Client: The target is a bacterial NadR/Ttd14 AAA domain-containing protein, with this sequence: MRQHRRFLITGCSGGGKSTLTQALARAGYATVPEPGRRIVKEERAGSGRALPWVDPEGFARRALEMATRDLEGAGAVDTFFDRGTLDAHVALHHLTGAPVPGEWPYSQPVFCVPPWREIFVNDAERMHDFGVAEAEYRRILTALGASEVQYHIVPKLSVEERLAFVLERI

The starting binder is a nanobody: EVQLVESGGGLVQAGGSLGLSCSASGLISSTSIKGWYRQAPGKQREFVARIDGNGDTTYADTVKGRFTISRDNAKNTVYLQMNSLKPEDTAVYYCSSGFWEFWGYWGQGTLVTVSS

Predicted structure:
């Protein structure tokens, strides 16, 4: 018998991953928040050497380590991950040229959020532009397309409709 | 103790050019992504230009073709060459570094005034 399923929500910054993850949590599913905010909190309490604005390569390596531990530590329930090892490997490839794995330790399908202008906002913690989000999205799609993983693009619809889209496909 | 220091601001006539620089002090990766942002009086800070660690650039639509971002990793410095300046380019220009959606360092800014 297979263990409980591990679903990845990947895609660009500002594409609605956290909103979708929160909706899944409200619907009673186990969720794991994205590594980046947790890493920033830990690094601010420590040396600060792997902060994303100090050392993006070190940050991405920390993201890979954290995402791996999140998978290993997930409970005996179906769990959704906001970013994962895929996102970290794609970042490391972009920063260093390191190879991207050809397979991923997540249940199929993987869900990928696209960039869309209507929800793309900046705030005190998020200072990025839409063109950067599009480039991130293309790099994620390239990694998904190079593997045998089944994936879906989450439609540009309401939170409730996006939640339904995900739940209909698991 | 990383500090970002902007310089090169000043008064320039419309149609003129100005070069800004952003120097980083302290321990920061030479491949750290850096961006330029600006804030006009009474307005929110807006994106201007960004250069990634691999040298890829992105520009706001309002500055494409007029502004050029570049970097000198040996000096840990990022530049913004601003050509064909317009009065609406008047703002305080800030540089920042970050990765993904996380941006942590901002300078004090340098004022650019473009007279009509």
């Amino acid at each position: 018998m297979r263990q409980h399923r591990r679903f990845l929500i990947t895609g660009c910054s500002g594409g609605g991953k956290s909103t979708l993850t929160q909706a899944l949590a409200r619907a009673g599913y186990a969720t794991v928040p994205e590594p980046g905010r947790r890493i920033v909190k830990e690094e601010r309490a420590g040396s600060g050497r792997a902060l994303p604005w100090v050392d993006p390569e070190g940050f991405a390596r920390r993201a890979l380590e954290m995402a791996t531990r999140d998978l290993e530590g997930a409970g005996a329930v179906d769990t959704f991950f906001d970013r994962g090892t895929l996102d970290a490997h794609v970042a490391l490839h972009h920063l260093t040229g390191a190879p991207v794995p050809g397979e991923w330790p997540y249940s199929q399908p993987v869900f990928c959020v696209p960039p869309w202008r209507e929800i793309f906002v900046n705030d005190a913690e998020r200072m990025h532009d839409f063109g950067v989000a599009e480039a991130e999205y293309r790099r994620i799609l390239t990694a998904l397309g190079a593997s045998e993983v089944q994936y879906h693009i989450v439609p540009k619809l309401s939170v409730e409709e996006r939640l339904a889209f995900v739940l209909e496909r698991i | 103790e990383v500090q970002l220091v902007e310089s090169g601001g000043g008064l320039v006539q419309a149609g003129g050019s100005l070069g800004l620089s952003c120097s980083a002090s302290g321990l920061i990766s030479s491949t750290s992504i850096k961006g330029w942002y600006r804030q006009a009086p009474g307005k929110q800070r807006e994106f201007v230009a960004r250069i990634d660690g691999n040298g890829d650039t992105t520009y706001a639509d309002t500055v494409k073709g007029r502004f050029t971002i570049s970097r000198d990793n040996a000096k840990n410095t990022v530049y913004l060459q601003m050509n064909s300046l317009k009065p609406e380019d008047t703002a305080v220009y800030y540089c920042s570094s970050g990765f993904w959606e996380f941006w942590g360092y901002w300078g004090q800014g340098t004022l650019v005034t473009v007279s009509s």

How does it sit?

Consultant: Every structure and binding effect here is computed, not measured. Numbering is sequential along each chain, with no antibody scheme.

In the binder's CDR3 loop, Phe99, Trp100 and Phe102 gather around target Phe59, while Glu101 reaches target Ser13 and Arg83. CDR1 lies along target Val54 and Pro56, CDR2 meets target Val132, and the framework rests against target Met127 and Asp129. This design is our first reference, the best so far against which a candidate is judged.

Client: What does Ser32→Ala do in CDR1?

Consultant: Ser32 rests against target Pro56. The candidate comes out about level in the prediction, so the reference stays. Alanine keeps that contact, which suggests the hydroxyl adds little there.

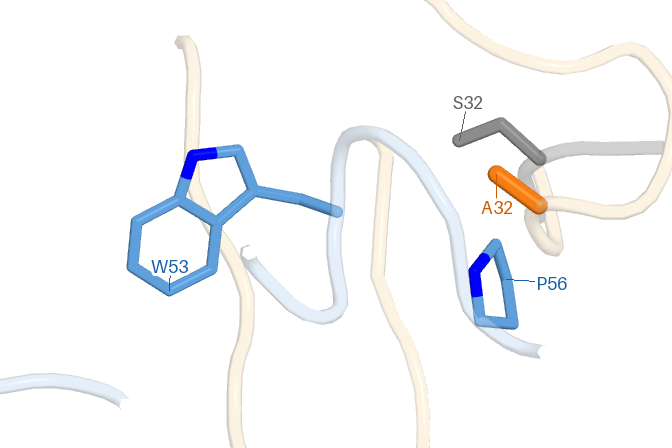
Ser32→Ala beside target Trp53 and Pro56, with the old side chain gray, the new one orange and target residues blue. The close-ups each come from a single predicted structure, whose polar contacts are dashed; the text follows the consensus of the predictions, so the two can differ.

Client: And Glu101→Tyr in CDR3?

Consultant: Glu101 hydrogen-bonds to target Ser13, forms a salt bridge with target Arg83 and touches target Arg126, though it lies near the like charge of target Glu34. Tyrosine comes out behind and is dropped. It yields no reliable pose, but a neutral ring cannot replace a salt bridge, which may explain the loss.

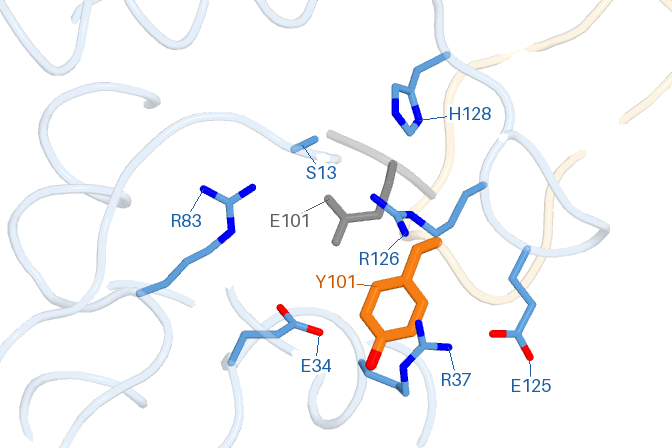
Glu101→Tyr laid onto the reference pose, near target Ser13, Glu34 and Arg83.

Client: What about Glu101→Leu?

Consultant: The same bonds to target Ser13 and Arg83 are at stake. This candidate also falls behind, and glutamate stays. Its placement is uncertain, but those polar bonds seem to outweigh any repulsion from target Glu34.

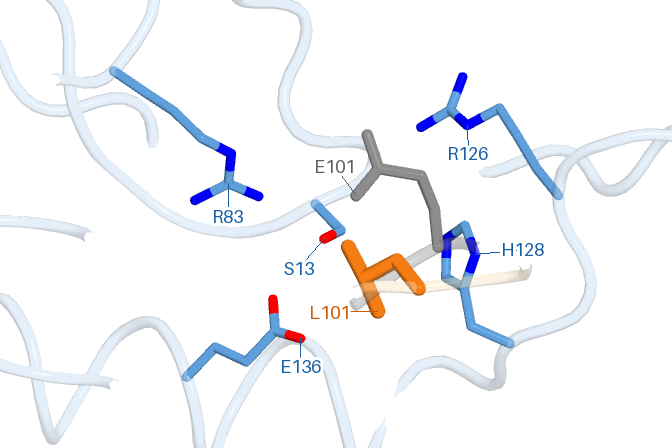
Glu101→Leu laid onto the reference pose, near target Ser13, Arg83 and Arg126.

Client: How does Tyr105→Gly fare?

Consultant: Tyr105, in CDR3, lies against target Trp53 and Val54. Glycine comes out ahead in the prediction and enters the reference. It makes no consistent target contact, while binder Arg50 gains a salt bridge with target Asp129. Removing the bulky ring may let the binder settle more comfortably, so a contact is not always a benefit.

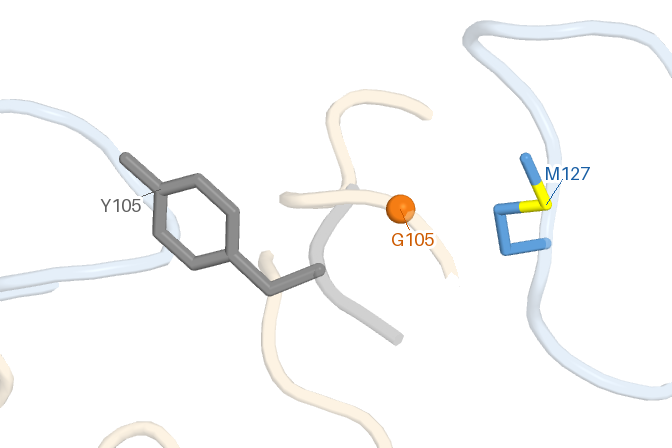
Tyr105→Gly near target Met127, with the old binder laid onto the new pose.

Client: What happens with Ser29→Tyr/Trp103→Phe/Gly104→Trp?

Consultant: Ser29 in CDR1 shares a backbone hydrogen bond with target Val54. In CDR3, Trp103 leans on target Arg126 and Met127, and Gly104 grazes target Trp53. The prediction puts this candidate far behind, and it is discarded. No dependable pose emerges. Large rings replacing two small residues could crowd the interface, but no single substitution can be blamed.

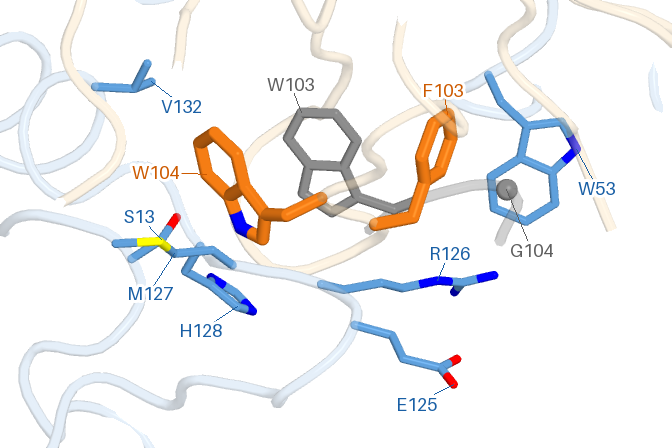
Trp103→Phe/Gly104→Trp among target Trp53, Arg126, Met127 and His128.

Client: And Trp100→Asn?

Consultant: Trp100 contacts target Phe59, Ala63, Arg83 and Asp87, and its backbone hydrogen-bonds to target His128. Asparagine comes out far behind, so tryptophan stays. The candidate cannot be placed reliably, but a small polar amide probably cannot cover the surface that the broad ring does.

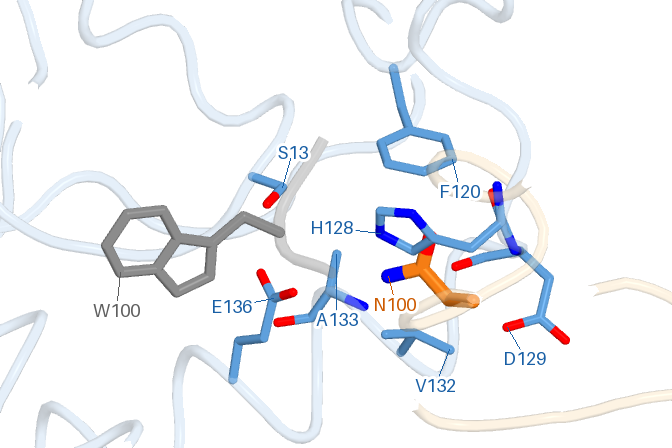
Trp100→Asn laid onto the reference pose, with target Ser13, His128, Val132 and Glu136.

Client: What does Glu101→Leu do now that Gly105 is present?

Consultant: Glu101 still pairs with target Arg83, and both its side chain and backbone bond to target Ser13. Here leucine lands far behind and is set aside. The pose is again uncertain, and the missing carboxylate remains the likely cause.

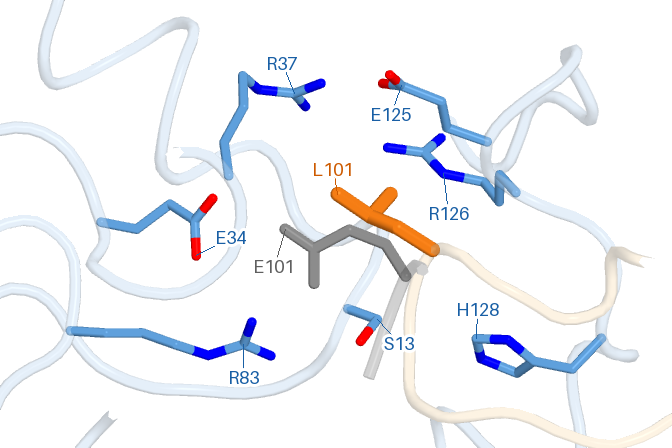
Glu101→Leu laid onto the reference pose, among target Ser13, Glu34, Arg37 and Arg83.

Client: How about Gly104→Ser?

Consultant: Gly104 only brushes target Trp53. Serine comes out far ahead in the prediction, giving a new reference with Ser104 and Gly105. It now packs against that tryptophan, while binder Ser97 loses its own packing there. Binder Val2, Ile33 and Arg50 gain packing against target Val54, Val132 and Asp129, respectively. A small side chain may fill a gap and improve the seating of the whole binder.

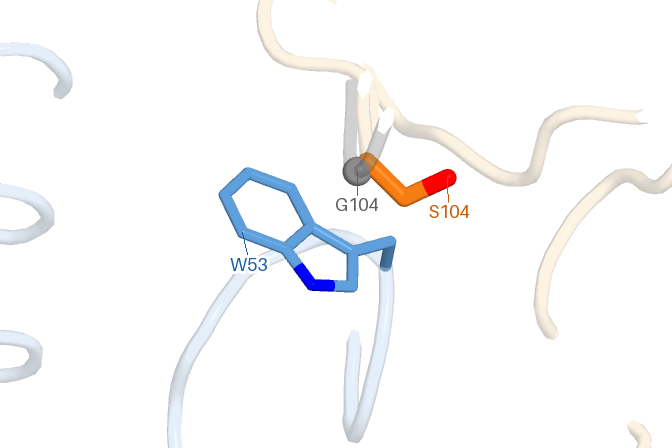
Gly104→Ser beside target Trp53.

Client: What does Ser29→Ala do?

Consultant: Ser29 holds target Val54 backbone to backbone. The candidate falls far behind, leaving the reference unchanged. Alanine keeps that hydrogen bond, so the local contact does not explain the result. Elsewhere, binder Val2, Ile33 and Tyr37 lose packing against target Val54, Val132 and Asp129, perhaps reflecting a shifted pose.

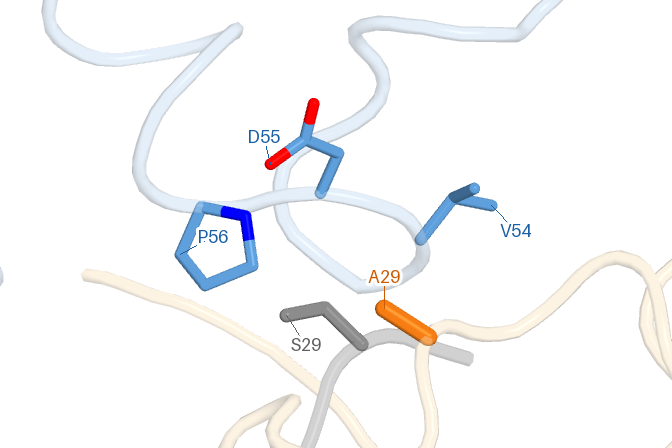
Ser29→Ala beside target Val54, Asp55 and Pro56.

Client: And Ile33→Thr/Ser104→Glu/Gly105→Tyr?

Consultant: Ile33 in CDR1 sits against target Val132, Ser104 meets target Trp53, and Gly105 skims target Ala124. Together the substitutions come out far behind, and none is kept. Thr33 only grazes target Pro56, Glu104 keeps target Trp53 and adds a salt bridge with target Arg44, and Tyr105 meets target Met127. However, binder Glu1 loses its own bridge to that arginine, and binder Tyr37 loses its hold on target Asp129. The new bridge may therefore be merely an exchange.

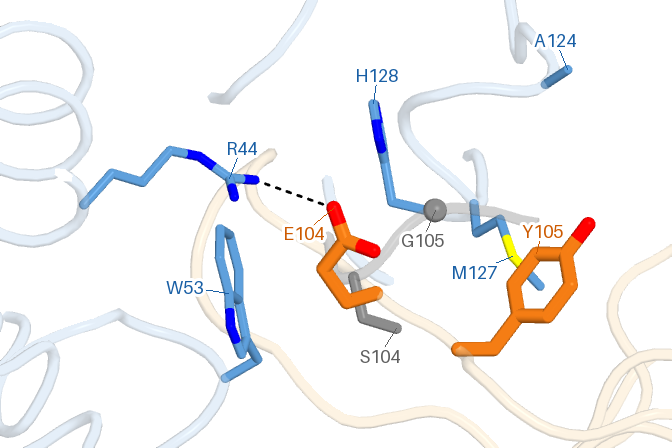
Ser104→Glu/Gly105→Tyr near target Arg44, Trp53, Ala124 and Met127.

Client: What about Thr31→Ser/Ser104→Glu/Gly105→Tyr?

Consultant: Thr31 in CDR1 lightly touches target Pro56 and Leu95, and the other two start as before, by target Trp53 and Ala124. This candidate also ends far behind and is dropped. Glu104 again bridges to target Arg44 as binder Glu1 lets go, while Ser31 and Tyr105 find no stable partner. The pair shared by both candidates is the natural suspect, though neither candidate isolates it.

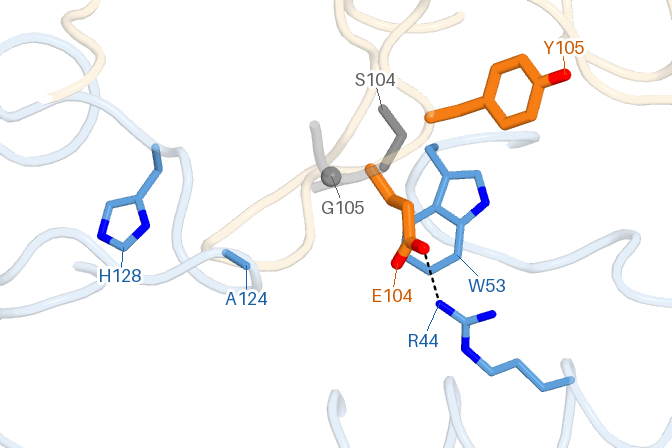
Ser104→Glu/Gly105→Tyr near target Arg44, Trp53, Ala124 and His128.

Client: How does Asn54→Arg in the binder's CDR2 fare?

Consultant: Binder Asn54 has no regular contact with the target. The prediction is essentially unchanged, and asparagine stays. Arginine reaches the backbone of target His94 with a hydrogen bond, but restraining such a long, flexible side chain may cost as much as the bond returns.

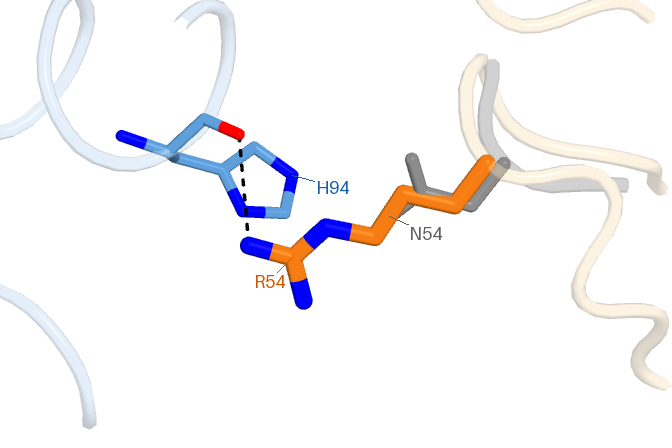
Asn54→Arg beside target His94.

Client: And Ser97→Tyr in CDR3?

Consultant: Ser97 hydrogen-bonds to the backbone of target Trp53. Tyrosine comes out far behind, so serine remains. The bond disappears, the new residue scarcely reaches that tryptophan, and binder Val2, Ile33 and Tyr37 lose packing. Tyrosine also has a hydroxyl, but probably carries it too far out to serve here.

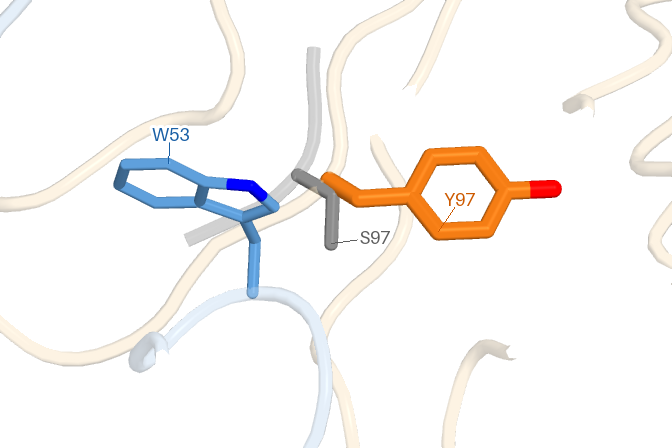
Ser97→Tyr beside target Trp53.

Client: What happens with Ser29→Ala/Ser32→Ala/Gly105→Asp?

Consultant: Ser29 has its backbone bond to target Val54, Ser32 rests on target Pro56, and Gly105 just reaches target Ala124. The combination comes out ahead in the prediction and becomes the reference. Both alanines preserve the old contacts, and Asp105 forms a salt bridge with target Arg44. Binder Ser97 regains packing against target Trp53, while binder Tyr37 and Arg50 lose contact with target Asp129 and Gly131, respectively.

The bridge is a plausible contributor, since Ser29→Ala alone falls far behind and Ser32→Ala is neutral in the starting design. Still, Asp105 never appears alone, so the credit belongs to the set.

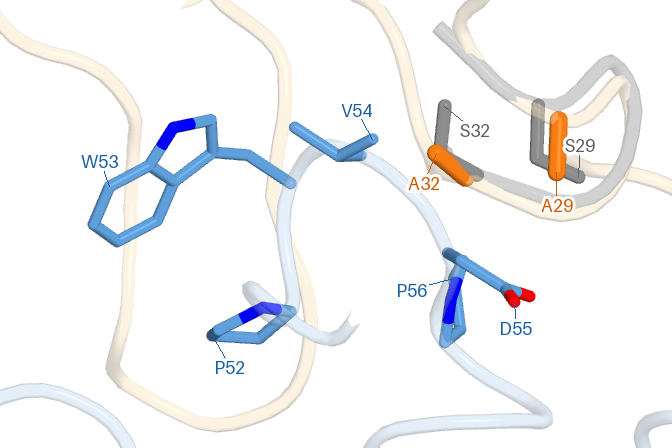
Ser29→Ala/Ser32→Ala along target Pro52 through Pro56.

Client: What does Ala29→Phe do?

Consultant: Ala29 carries the backbone bond to target Val54. Phenylalanine comes out far behind and is not kept. The bond is lost and only a glancing contact remains, suggesting that the ring keeps the two backbones apart.

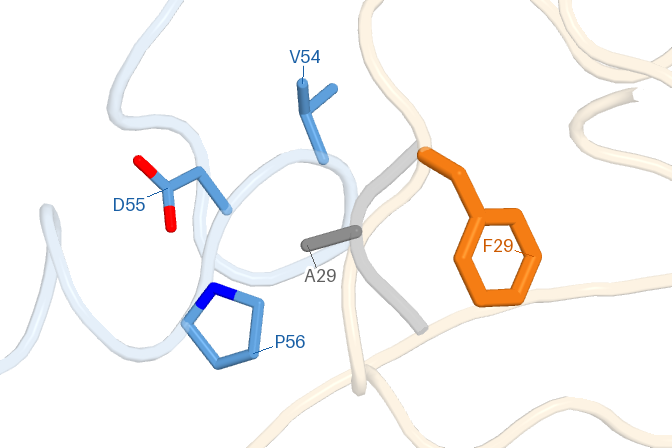
Ala29→Phe beside target Val54, Asp55 and Pro56.

Client: Which design is best overall?

Consultant: The one carrying Ser29→Ala/Ser32→Ala/Gly104→Ser/Tyr105→Asp. It comes out far ahead of the start in the prediction, with a confidently modelled interface.

Its sequence is: EVQLVESGGGLVQAGGSLGLSCSASGLIASTAIKGWYRQAPGKQREFVARIDGNGDTTYADTVKGRFTISRDNAKNTVYLQMNSLKPEDTAVYYCSSGFWEFWSDWGQGTLVTVSS

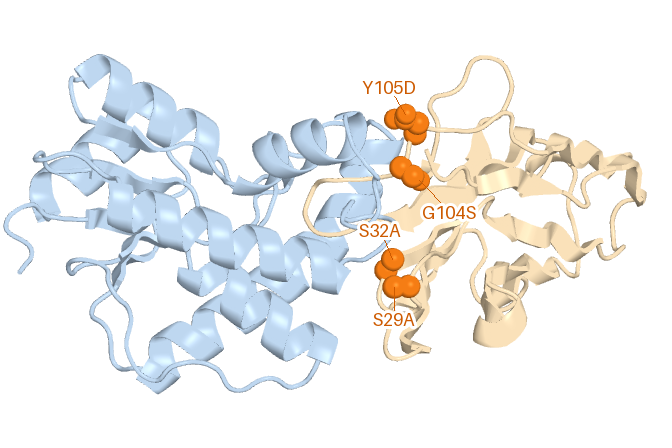
The whole final complex, with the target pale blue, the binder pale orange and side chains that differ from the start as orange spheres.

Client: So what does this target want from a binder?

Consultant: The predictions favor an aromatic CDR3 core around target Phe59, with Trp100 retained. Phe99 and Phe102 pack broadly too, although no candidate tests them. Beside that core they favor Glu101 for target Ser13 and Arg83, and small serines at binder positions 97 and 104 for target Trp53. At binder position 105, glycine does better than tyrosine, and aspartate facing target Arg44 does better still when accompanied by Ala29 and Ala32.

In CDR1, the predictions favor a small residue at position 29 that keeps the backbone bond to target Val54, though alanine succeeds only in that combination. They argue against aromatic rings at binder positions 29, 97 and 105, asparagine at 100, and leucine or tyrosine at 101. Tryptophan and glutamate at 104 are also suspect, although that evidence comes only from combined substitutions.